Designing an antibody Fv against a homeobox domain-containing protein

Target, a homeobox domain-containing protein from Bilateria: MQSTRVRTVLNEKQLMTLKACYAANARPDAMMKEHLVEMTGLSPRVIRVWFQNKRCKDKKRQIAMKHLQQKAETV

Starting binder, with VH and VL each numbered sequentially: VH: EVQLQESGPSLVKPSQTLSLTCSVTGDSDTSFLLNWIRKFPGNKLEYMGYILRSGRTLYNPSLESRISITRDTSKNQYYLQLNSVTTEDTATYFCARQEIFEPPEYWGQGTTLTVSS VL: QAVVTQESALTTSPGETVTLTCRSSTGAVTMFPWGNWVQEKPDHLFTGLIGGMNDRAPGVPARFSGSLIGDKAALTITGAQTEDEAIYFCALLYGLLYVFGGGTKLTVL

Predicted structure:
Amino acid sequence: MQSTRVRTVLNEKQLMTLKACYAANARPDAMMKEHLVEMTGLSPRVIRVWFQNKRCKDKKRQIAMKHLQQKAETV
Amino acid sequence: EVQLQESGPSLVKPSQTLSLTCSVTGDSDTSFLLNWIRKFPGNKLEYMGYILRSGRTLYNPSLESRISITRDTSKNQYYLQLNSVTTEDTATYFCARQEIFEPPEYWGQGTTLTVSS
Amino acid sequence: QAVVTQESALTTSPGETVTLTCRSSTGAVTMFPWGNWVQEKPDHLFTGLIGGMNDRAPGVPARFSGSLIGDKAALTITGAQTEDEAIYFCALLYGLLYVFGGGTKLTVL
């Protein structure tokens, strides 16, 4: 996944807040996004793109792990 | 120097609504969360929810249908309302002030509520 | 939903190093490598010790430190003192709310 439009560098606290939310809810609704805006100071767009990219990254990882498991099962 | 103190009834009957007040003194203009936390008999802590400076709240899902946290900024007071209480709500209730991303640093002394008929 | 598990009790002696642990039922501790720690002394005297970035709260002695040991959060007291006898709760962040562990009663004899 390449997103060349997100130029915001997240500090550790902002990143860990987004990760904590993602662990419980990978698709936050609008109210939760506004909550995250207040907690992190990040714009709604930065938050939305971060969640989209995280979901995409995790989906790619799941597909790769499934292929590795399938190879191990044929041995 | 931040001080918090809970106040409210010590005894409430089942099915009634619990209402508690947290009075805050010595507070500065920093960003924070005001939390409500309760400690059950047997020493289990439950994080009930919080209110942000804007008035936005987030509640423990187990309480979401019964809980309301509000504030009066002119009095620097915060309120907990818990509807339809049962004996399982018997606990010591604390308000606690927390900087975003930190543990609750300043706690009130707690107020013990017994729910009994 | 998440369950946070701590040792129920630990005993140490003055001058000893003791480590308390905090495990999440949802797997490895992934919110912060250091966890969040709160101390309770008698008469419901609660104070925050260690924040999510493993920062000691103001006034917390340097003998308290937070870490990640394997897949658990840990609180280490290096050179325990009798005044450290207390109940220690860890709190892990889940969905922007903290979930507390059951607490570890530390006895210093």

All structures and outcomes below are a model's predictions, untested by measurement.

1. Problem: VH Leu58 rests on target Met32, and VH Ile100 on target Met39. Suppose VH p.Leu58Tyr + VH p.Ile100Asn were introduced. What would happen to binding? Solution: It would probably weaken greatly, so the starting design remains the running best. The variant cannot be placed reliably. Both methionines may prefer aliphatic partners to a bulky phenol or polar amide.

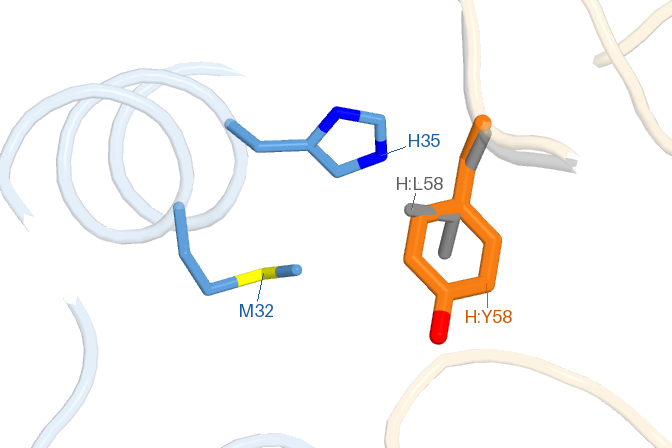
VH p.Leu58Tyr near target Met32 and His35, overlaid on the earlier pose, with the old side chain gray, the new orange and target residues blue. Dashes in these pictures mark polar contacts in a single prediction; the text follows the consensus of the predictions, so the two can differ.

2. Problem: VH Leu58 meets target Met32, VH Phe101 lies against target Lys13 and Thr17, and VL Gly95 grazes target Ala20, Cys21 and Ala24. Does VH p.Leu58Tyr + VH p.Phe101Trp + VL p.Gly95Arg bind less or more avidly than the running best? Solution: Far less avidly, the model predicts, and the variant is dropped. Its pose is uncertain, but three enlarged side chains could crowd the target's helices.

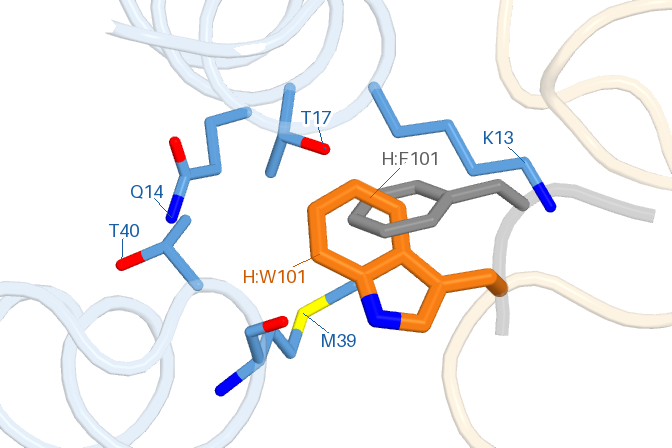
VH p.Phe101Trp with target Lys13, Gln14, Thr17, Met39 and Thr40.

3. Problem: VH Leu52 contacts target His35 and Glu38, and VH Phe101 contacts target Lys13 and Thr17. Is binding diminished by VH p.Leu52Ile + VH p.Phe101Tyr? Solution: Yes, predicted binding is diminished, and neither edit is kept. No dependable pose emerges. Earlier branching at position 52 or the added hydroxyl at 101 may fit poorly.

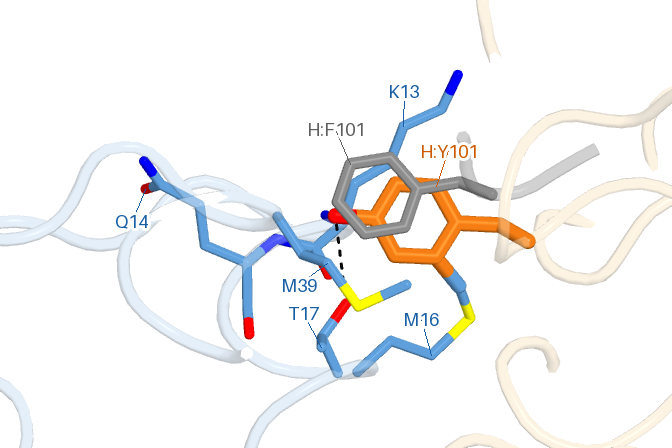
VH p.Phe101Tyr with target Lys13, Gln14, Met16, Thr17 and Met39.

4. Problem: VH Arg53 brushes target Glu38, while VL Trp34 has no steady contact. Is VH p.Arg53Lys + VL p.Trp34Leu a poorer binder than the running best? Solution: No, it is predicted to be better and becomes the running best. Lys53 still only brushes Glu38, but Leu34 engages target Met16, and VH Phe101 gains target Gln14, Met39 and Thr40. Removing the bulky indole may let the helices settle closer, though the edits are not tested separately.

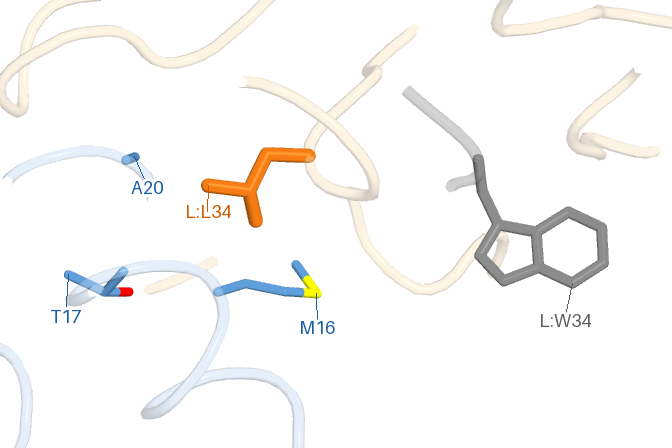
VL p.Trp34Leu with target Met16, Thr17 and Ala20, the old binder overlaid on the new pose.

5. Problem: VH Phe101 now touches target Lys13, Gln14, Met39 and Thr40, and VL Met53 lies against target Glu12 and Lys13. Suppose VH p.Phe101Leu + VL p.Met53Thr were introduced. What would happen to binding? Solution: It would likely improve, and both edits carry forward. Leu101 keeps only Lys13 and Gln14, and VH Thr57 loses a backbone hydrogen bond to target His35. However, Thr53 hydrogen-bonds to Glu12 and VL Asp55 reaches Lys13. Polar partners plausibly suit this charged end of the helix.

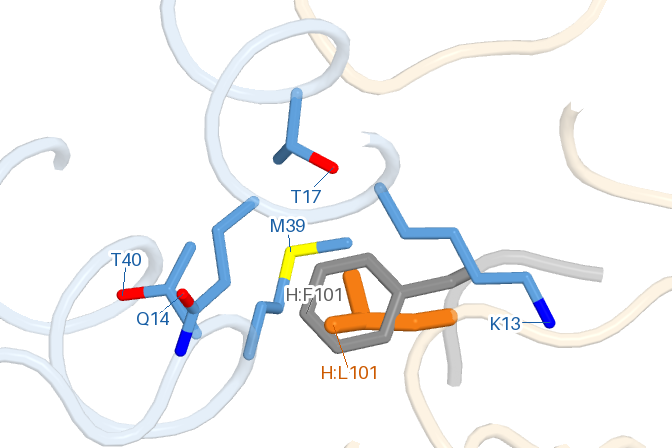
VH p.Phe101Leu with target Lys13, Gln14, Thr17, Met39 and Thr40.

6. Problem: VH Arg56 lies along target Glu34 and His35, forming salt bridges with Glu34 and Glu38. VL Met31 and Pro33 skim target Lys19 and Met16, respectively. Does VH p.Arg56Leu + VL p.Met31Asp + VL p.Pro33Ser bind less or more avidly? Solution: About equally, by prediction, so the running best stands. Leu56 keeps the packing without the salt bridges, and Asp31 and Ser33 make no lasting contact. New backbone hydrogen bonds, from VH Lys53 to Glu38 and VH Thr57 to His35, may compensate.

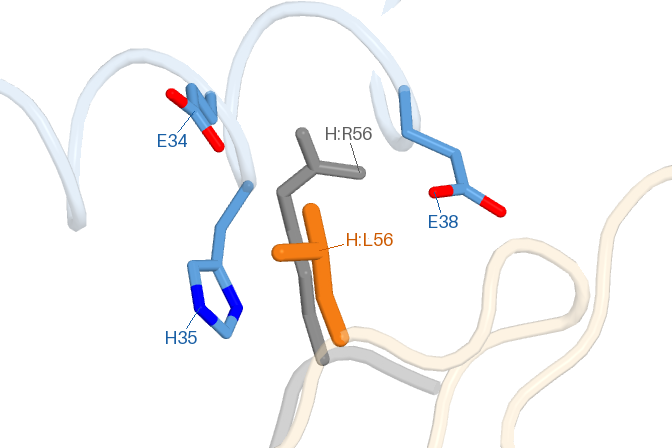
VH p.Arg56Leu with target Glu34, His35 and Glu38.

7. Problem: VH Thr57 grazes target His35, VL Leu93 covers target Ala20, and VL Leu96 nestles among target Cys21, Met32, Leu36 and Met39. Is binding diminished by VH p.Thr57Gly + VL p.Leu93Ile + VL p.Leu96Phe? Solution: Yes, sharply in the model, and the variant is discarded. With no trustworthy pose, the cause is unclear. A rigid ring may overfill the hydrophobic patch between the helices, or glycine may loosen CDR-H2.

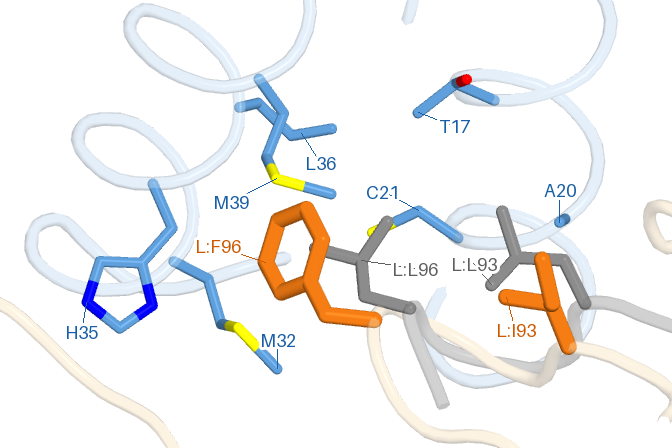
VL p.Leu96Phe + VL p.Leu93Ile with target Thr17, Ala20, Cys21, Met32, His35, Leu36 and Met39.

8. Problem: VH Leu101 touches target Lys13 and Gln14, and VL Leu96 occupies that same hydrophobic patch. Is VH p.Leu101Thr + VL p.Leu96Thr a poorer binder? Solution: Yes, it is predicted to be far poorer and is set aside. The model finds no convincing placement. Short, polar threonine probably cannot cover the surface that leucine does at one or both sites.

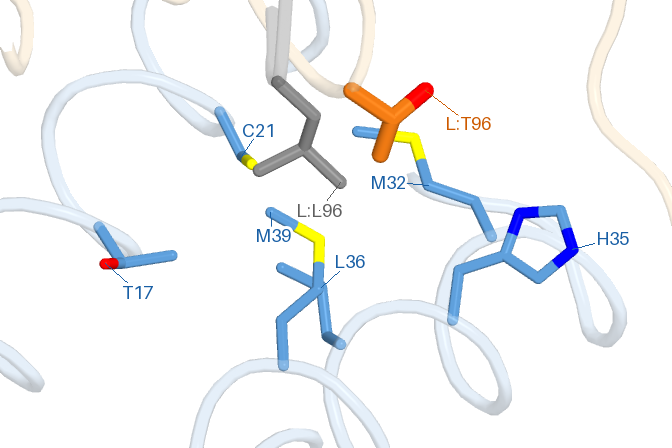
VL p.Leu96Thr with target Thr17, Cys21, Met32, His35, Leu36 and Met39.

9. Problem: VH Ile100 rests on target Met39, VH Pro104 has no steady contact, and VL Phe32 skims target Met16 and Lys19. Suppose VH p.Ile100Pro + VH p.Pro104Met + VL p.Phe32Pro were introduced. What would happen to binding? Solution: It would likely improve, making this the running best. Pro100 retains Met39, Met104 stays clear of the target, and Pro32 grazes Met16. VH Leu33 gains Met39, and VL Leu93 gains target Thr17. The edited residues add no contacts themselves, so altered loop shape may be responsible.

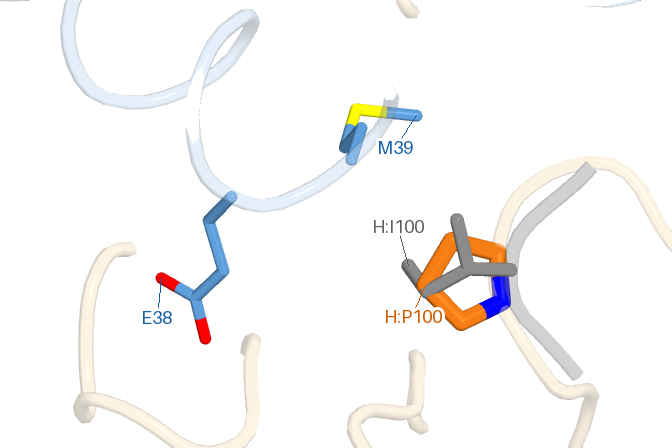
VH p.Ile100Pro with target Glu38 and Met39.

10. Problem: VH Ser31 brushes target Glu38, and VH Leu58 meets target Met32. Does VH p.Ser31Arg + VH p.Leu58Glu bind less or more avidly? Solution: Much less avidly, by prediction, and it is dropped. Arg31 hydrogen-bonds to the backbone of target Glu38 and Met39, and VL Leu34 gains target Lys13. But Glu58 leaves Met32 for target His35, VH Leu101 loses target Gln14, and VL Leu93 loses target Ala20. A carboxylate is probably a poor partner for methionine.

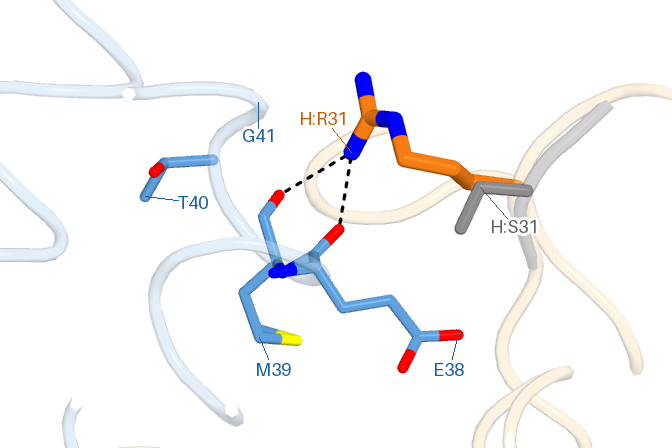
VH p.Ser31Arg with target Glu38, Met39, Thr40 and Gly41.

11. Problem: VH Leu52 spans target His35, Glu38 and Met39, and VL Leu34 contacts target Met16. Is binding diminished by VH p.Leu52His + VL p.Leu34Trp? Solution: Yes, predicted binding falls steeply, so both leucines stay. His52 keeps only Glu38, and VH Ser54 loses its backbone hydrogen bond to that residue, despite some added packing elsewhere. Trp34 still reaches Met16. A flat, polar imidazole may follow the helix less well than leucine, and the restored indole may also contribute.

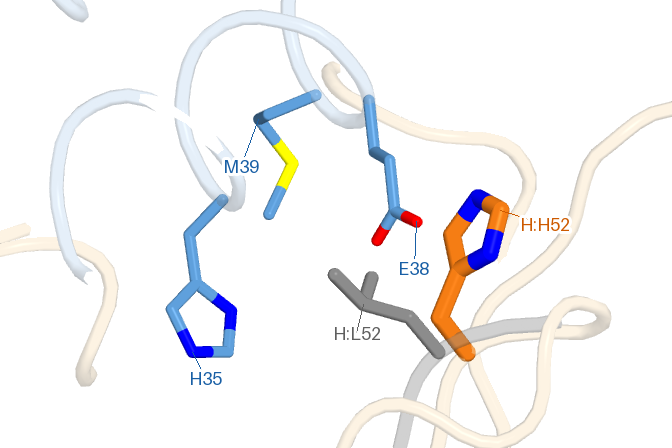
VH p.Leu52His with target His35, Glu38 and Met39.

12. Problem: VH Glu102 and VL Asp55 both form salt bridges with target Lys13. Is VH p.Glu102Tyr + VL p.Asp55Lys a poorer binder? Solution: Yes, it is predicted to be poorer and is not kept. Tyr102 merely leans on Lys13, while Lys55 pairs with target Glu12, which loses its hydrogen bond to VL Thr53. Contacts with target Gln14 and Thr17 also slip. One new salt bridge apparently cannot replace the pair around Lys13.

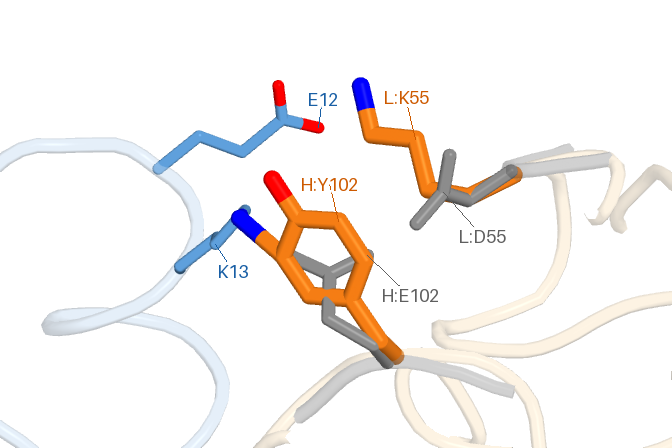
VL p.Asp55Lys + VH p.Glu102Tyr with target Glu12 and Lys13, the old binder overlaid on the new pose.

13. Problem: VL Tyr94 covers target Ala23 and Ala24, while VL Tyr98 has no steady contact. Suppose VL p.Tyr94Arg + VL p.Tyr98Trp were introduced. What would happen to binding? Solution: Probably little change at all, and the running best stands. Neither new side chain holds a contact, which suggests that covering these alanines contributes little.

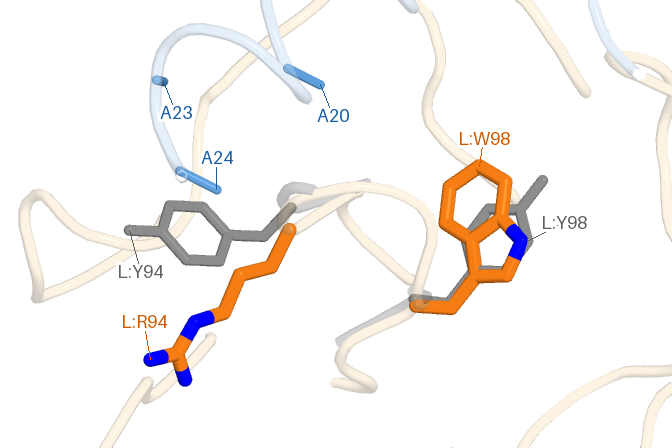
VL p.Tyr94Arg + VL p.Tyr98Trp with target Ala20, Ala23 and Ala24.

14. Problem: VH Ser54 hydrogen-bonds to target Glu38 through both backbone and side chain, VH Glu102 pairs with target Lys13, and VL Tyr94 covers target Ala23 and Ala24. Does VH p.Ser54His + VH p.Glu102Gln + VL p.Tyr94Asp bind less or more avidly? Solution: Far less avidly in the model, and it is discarded. His54 loses the side-chain hydrogen bond, Gln102 touches Lys13 without a charge, and Asp94 disengages. VH Glu99 takes over the salt bridge, but VH Leu101 shifts from Lys13 and Gln14 to target Met16, which VL Leu34 loses. Weakening two polar anchors may unsettle the fit.

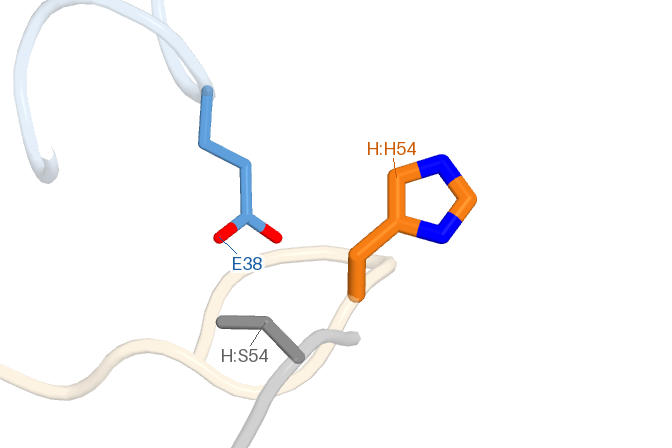
VH p.Ser54His with target Glu38.

15. Problem: VH Ser31 brushes target Glu38, and VH Pro100 rests on target Met39. Is binding diminished by VH p.Ser31Leu + VH p.Pro100Gln? Solution: Yes, predicted binding is diminished, and the running best stands. Leu31 only skims Glu38 and Met39, while Gln100 keeps Met39 and hydrogen-bonds to its backbone. Yet VH Leu101 loses target Gln14, VL Thr53 trades its hydrogen bond with target Glu12 for packing against target Lys13, and VL Asp55 stops packing there. Losing proline's rigidity may disturb these neighbours.

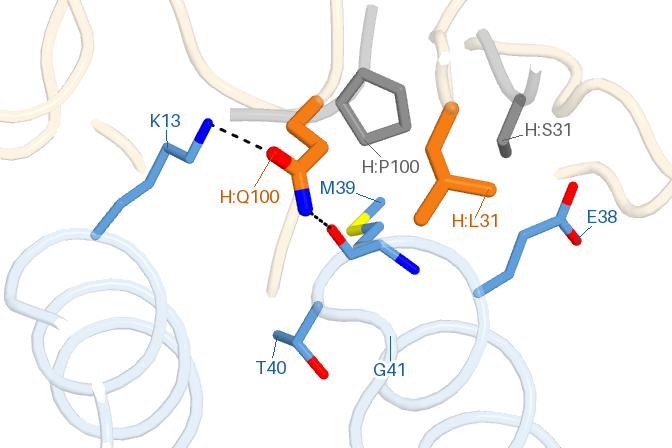
VH p.Pro100Gln + VH p.Ser31Leu with target Lys13, Glu38, Met39, Thr40 and Gly41.

The best design overall is variant 9, which also carries the edits of variants 4 and 5. It is predicted to bind far better than the start, with a moderately confident interface.

Final binder: VH: EVQLQESGPSLVKPSQTLSLTCSVTGDSDTSFLLNWIRKFPGNKLEYMGYILKSGRTLYNPSLESRISITRDTSKNQYYLQLNSVTTEDTATYFCARQEPLEPMEYWGQGTTLTVSS VL: QAVVTQESALTTSPGETVTLTCRSSTGAVTMPPLGNWVQEKPDHLFTGLIGGTNDRAPGVPARFSGSLIGDKAALTITGAQTEDEAIYFCALLYGLLYVFGGGTKLTVL

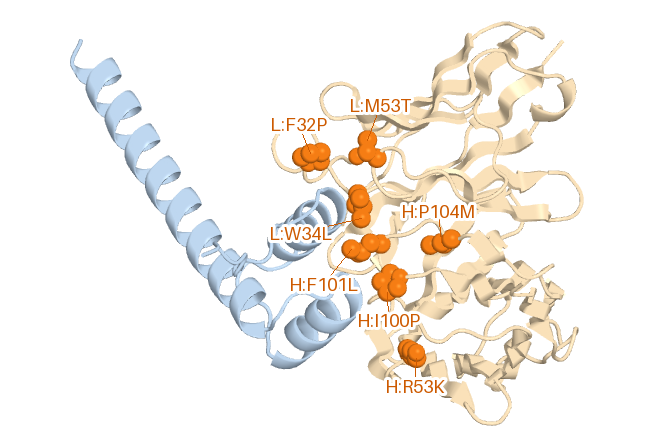
The final complex, with the target pale blue, the binder pale orange and side chains that differ from the start as orange spheres.

What does this target want? Since edits always come in groups, single-position preferences are inferences. The predictions favor medium-sized aliphatic side chains against its two helices: VL Leu96 on target Met32, Leu36 and Met39, VH Leu58 on Met32, VH Leu52 across His35, Glu38 and Met39, and VH Pro100 on Met39. Likewise, VL Leu34 suits target Met16, VL Leu93 suits Thr17 and Ala20, and VH Leu101 suits Lys13, Gln14 and Thr17.

Around this core they favor matched polar groups: acidic VH Glu102 and VL Asp55 for target Lys13, and small hydroxyls at VL Thr53 for Glu12 and VH Ser54 for Glu38. VH Tyr50 hydrogen-bonds to target His35 but is never varied, while VH Arg56 and VL Tyr94 appear replaceable. The predictions argue against putting rings or polar groups in place of the core leucines, removing the acids around Lys13, or adding hydrogen bonds at the rim at the expense of existing packing.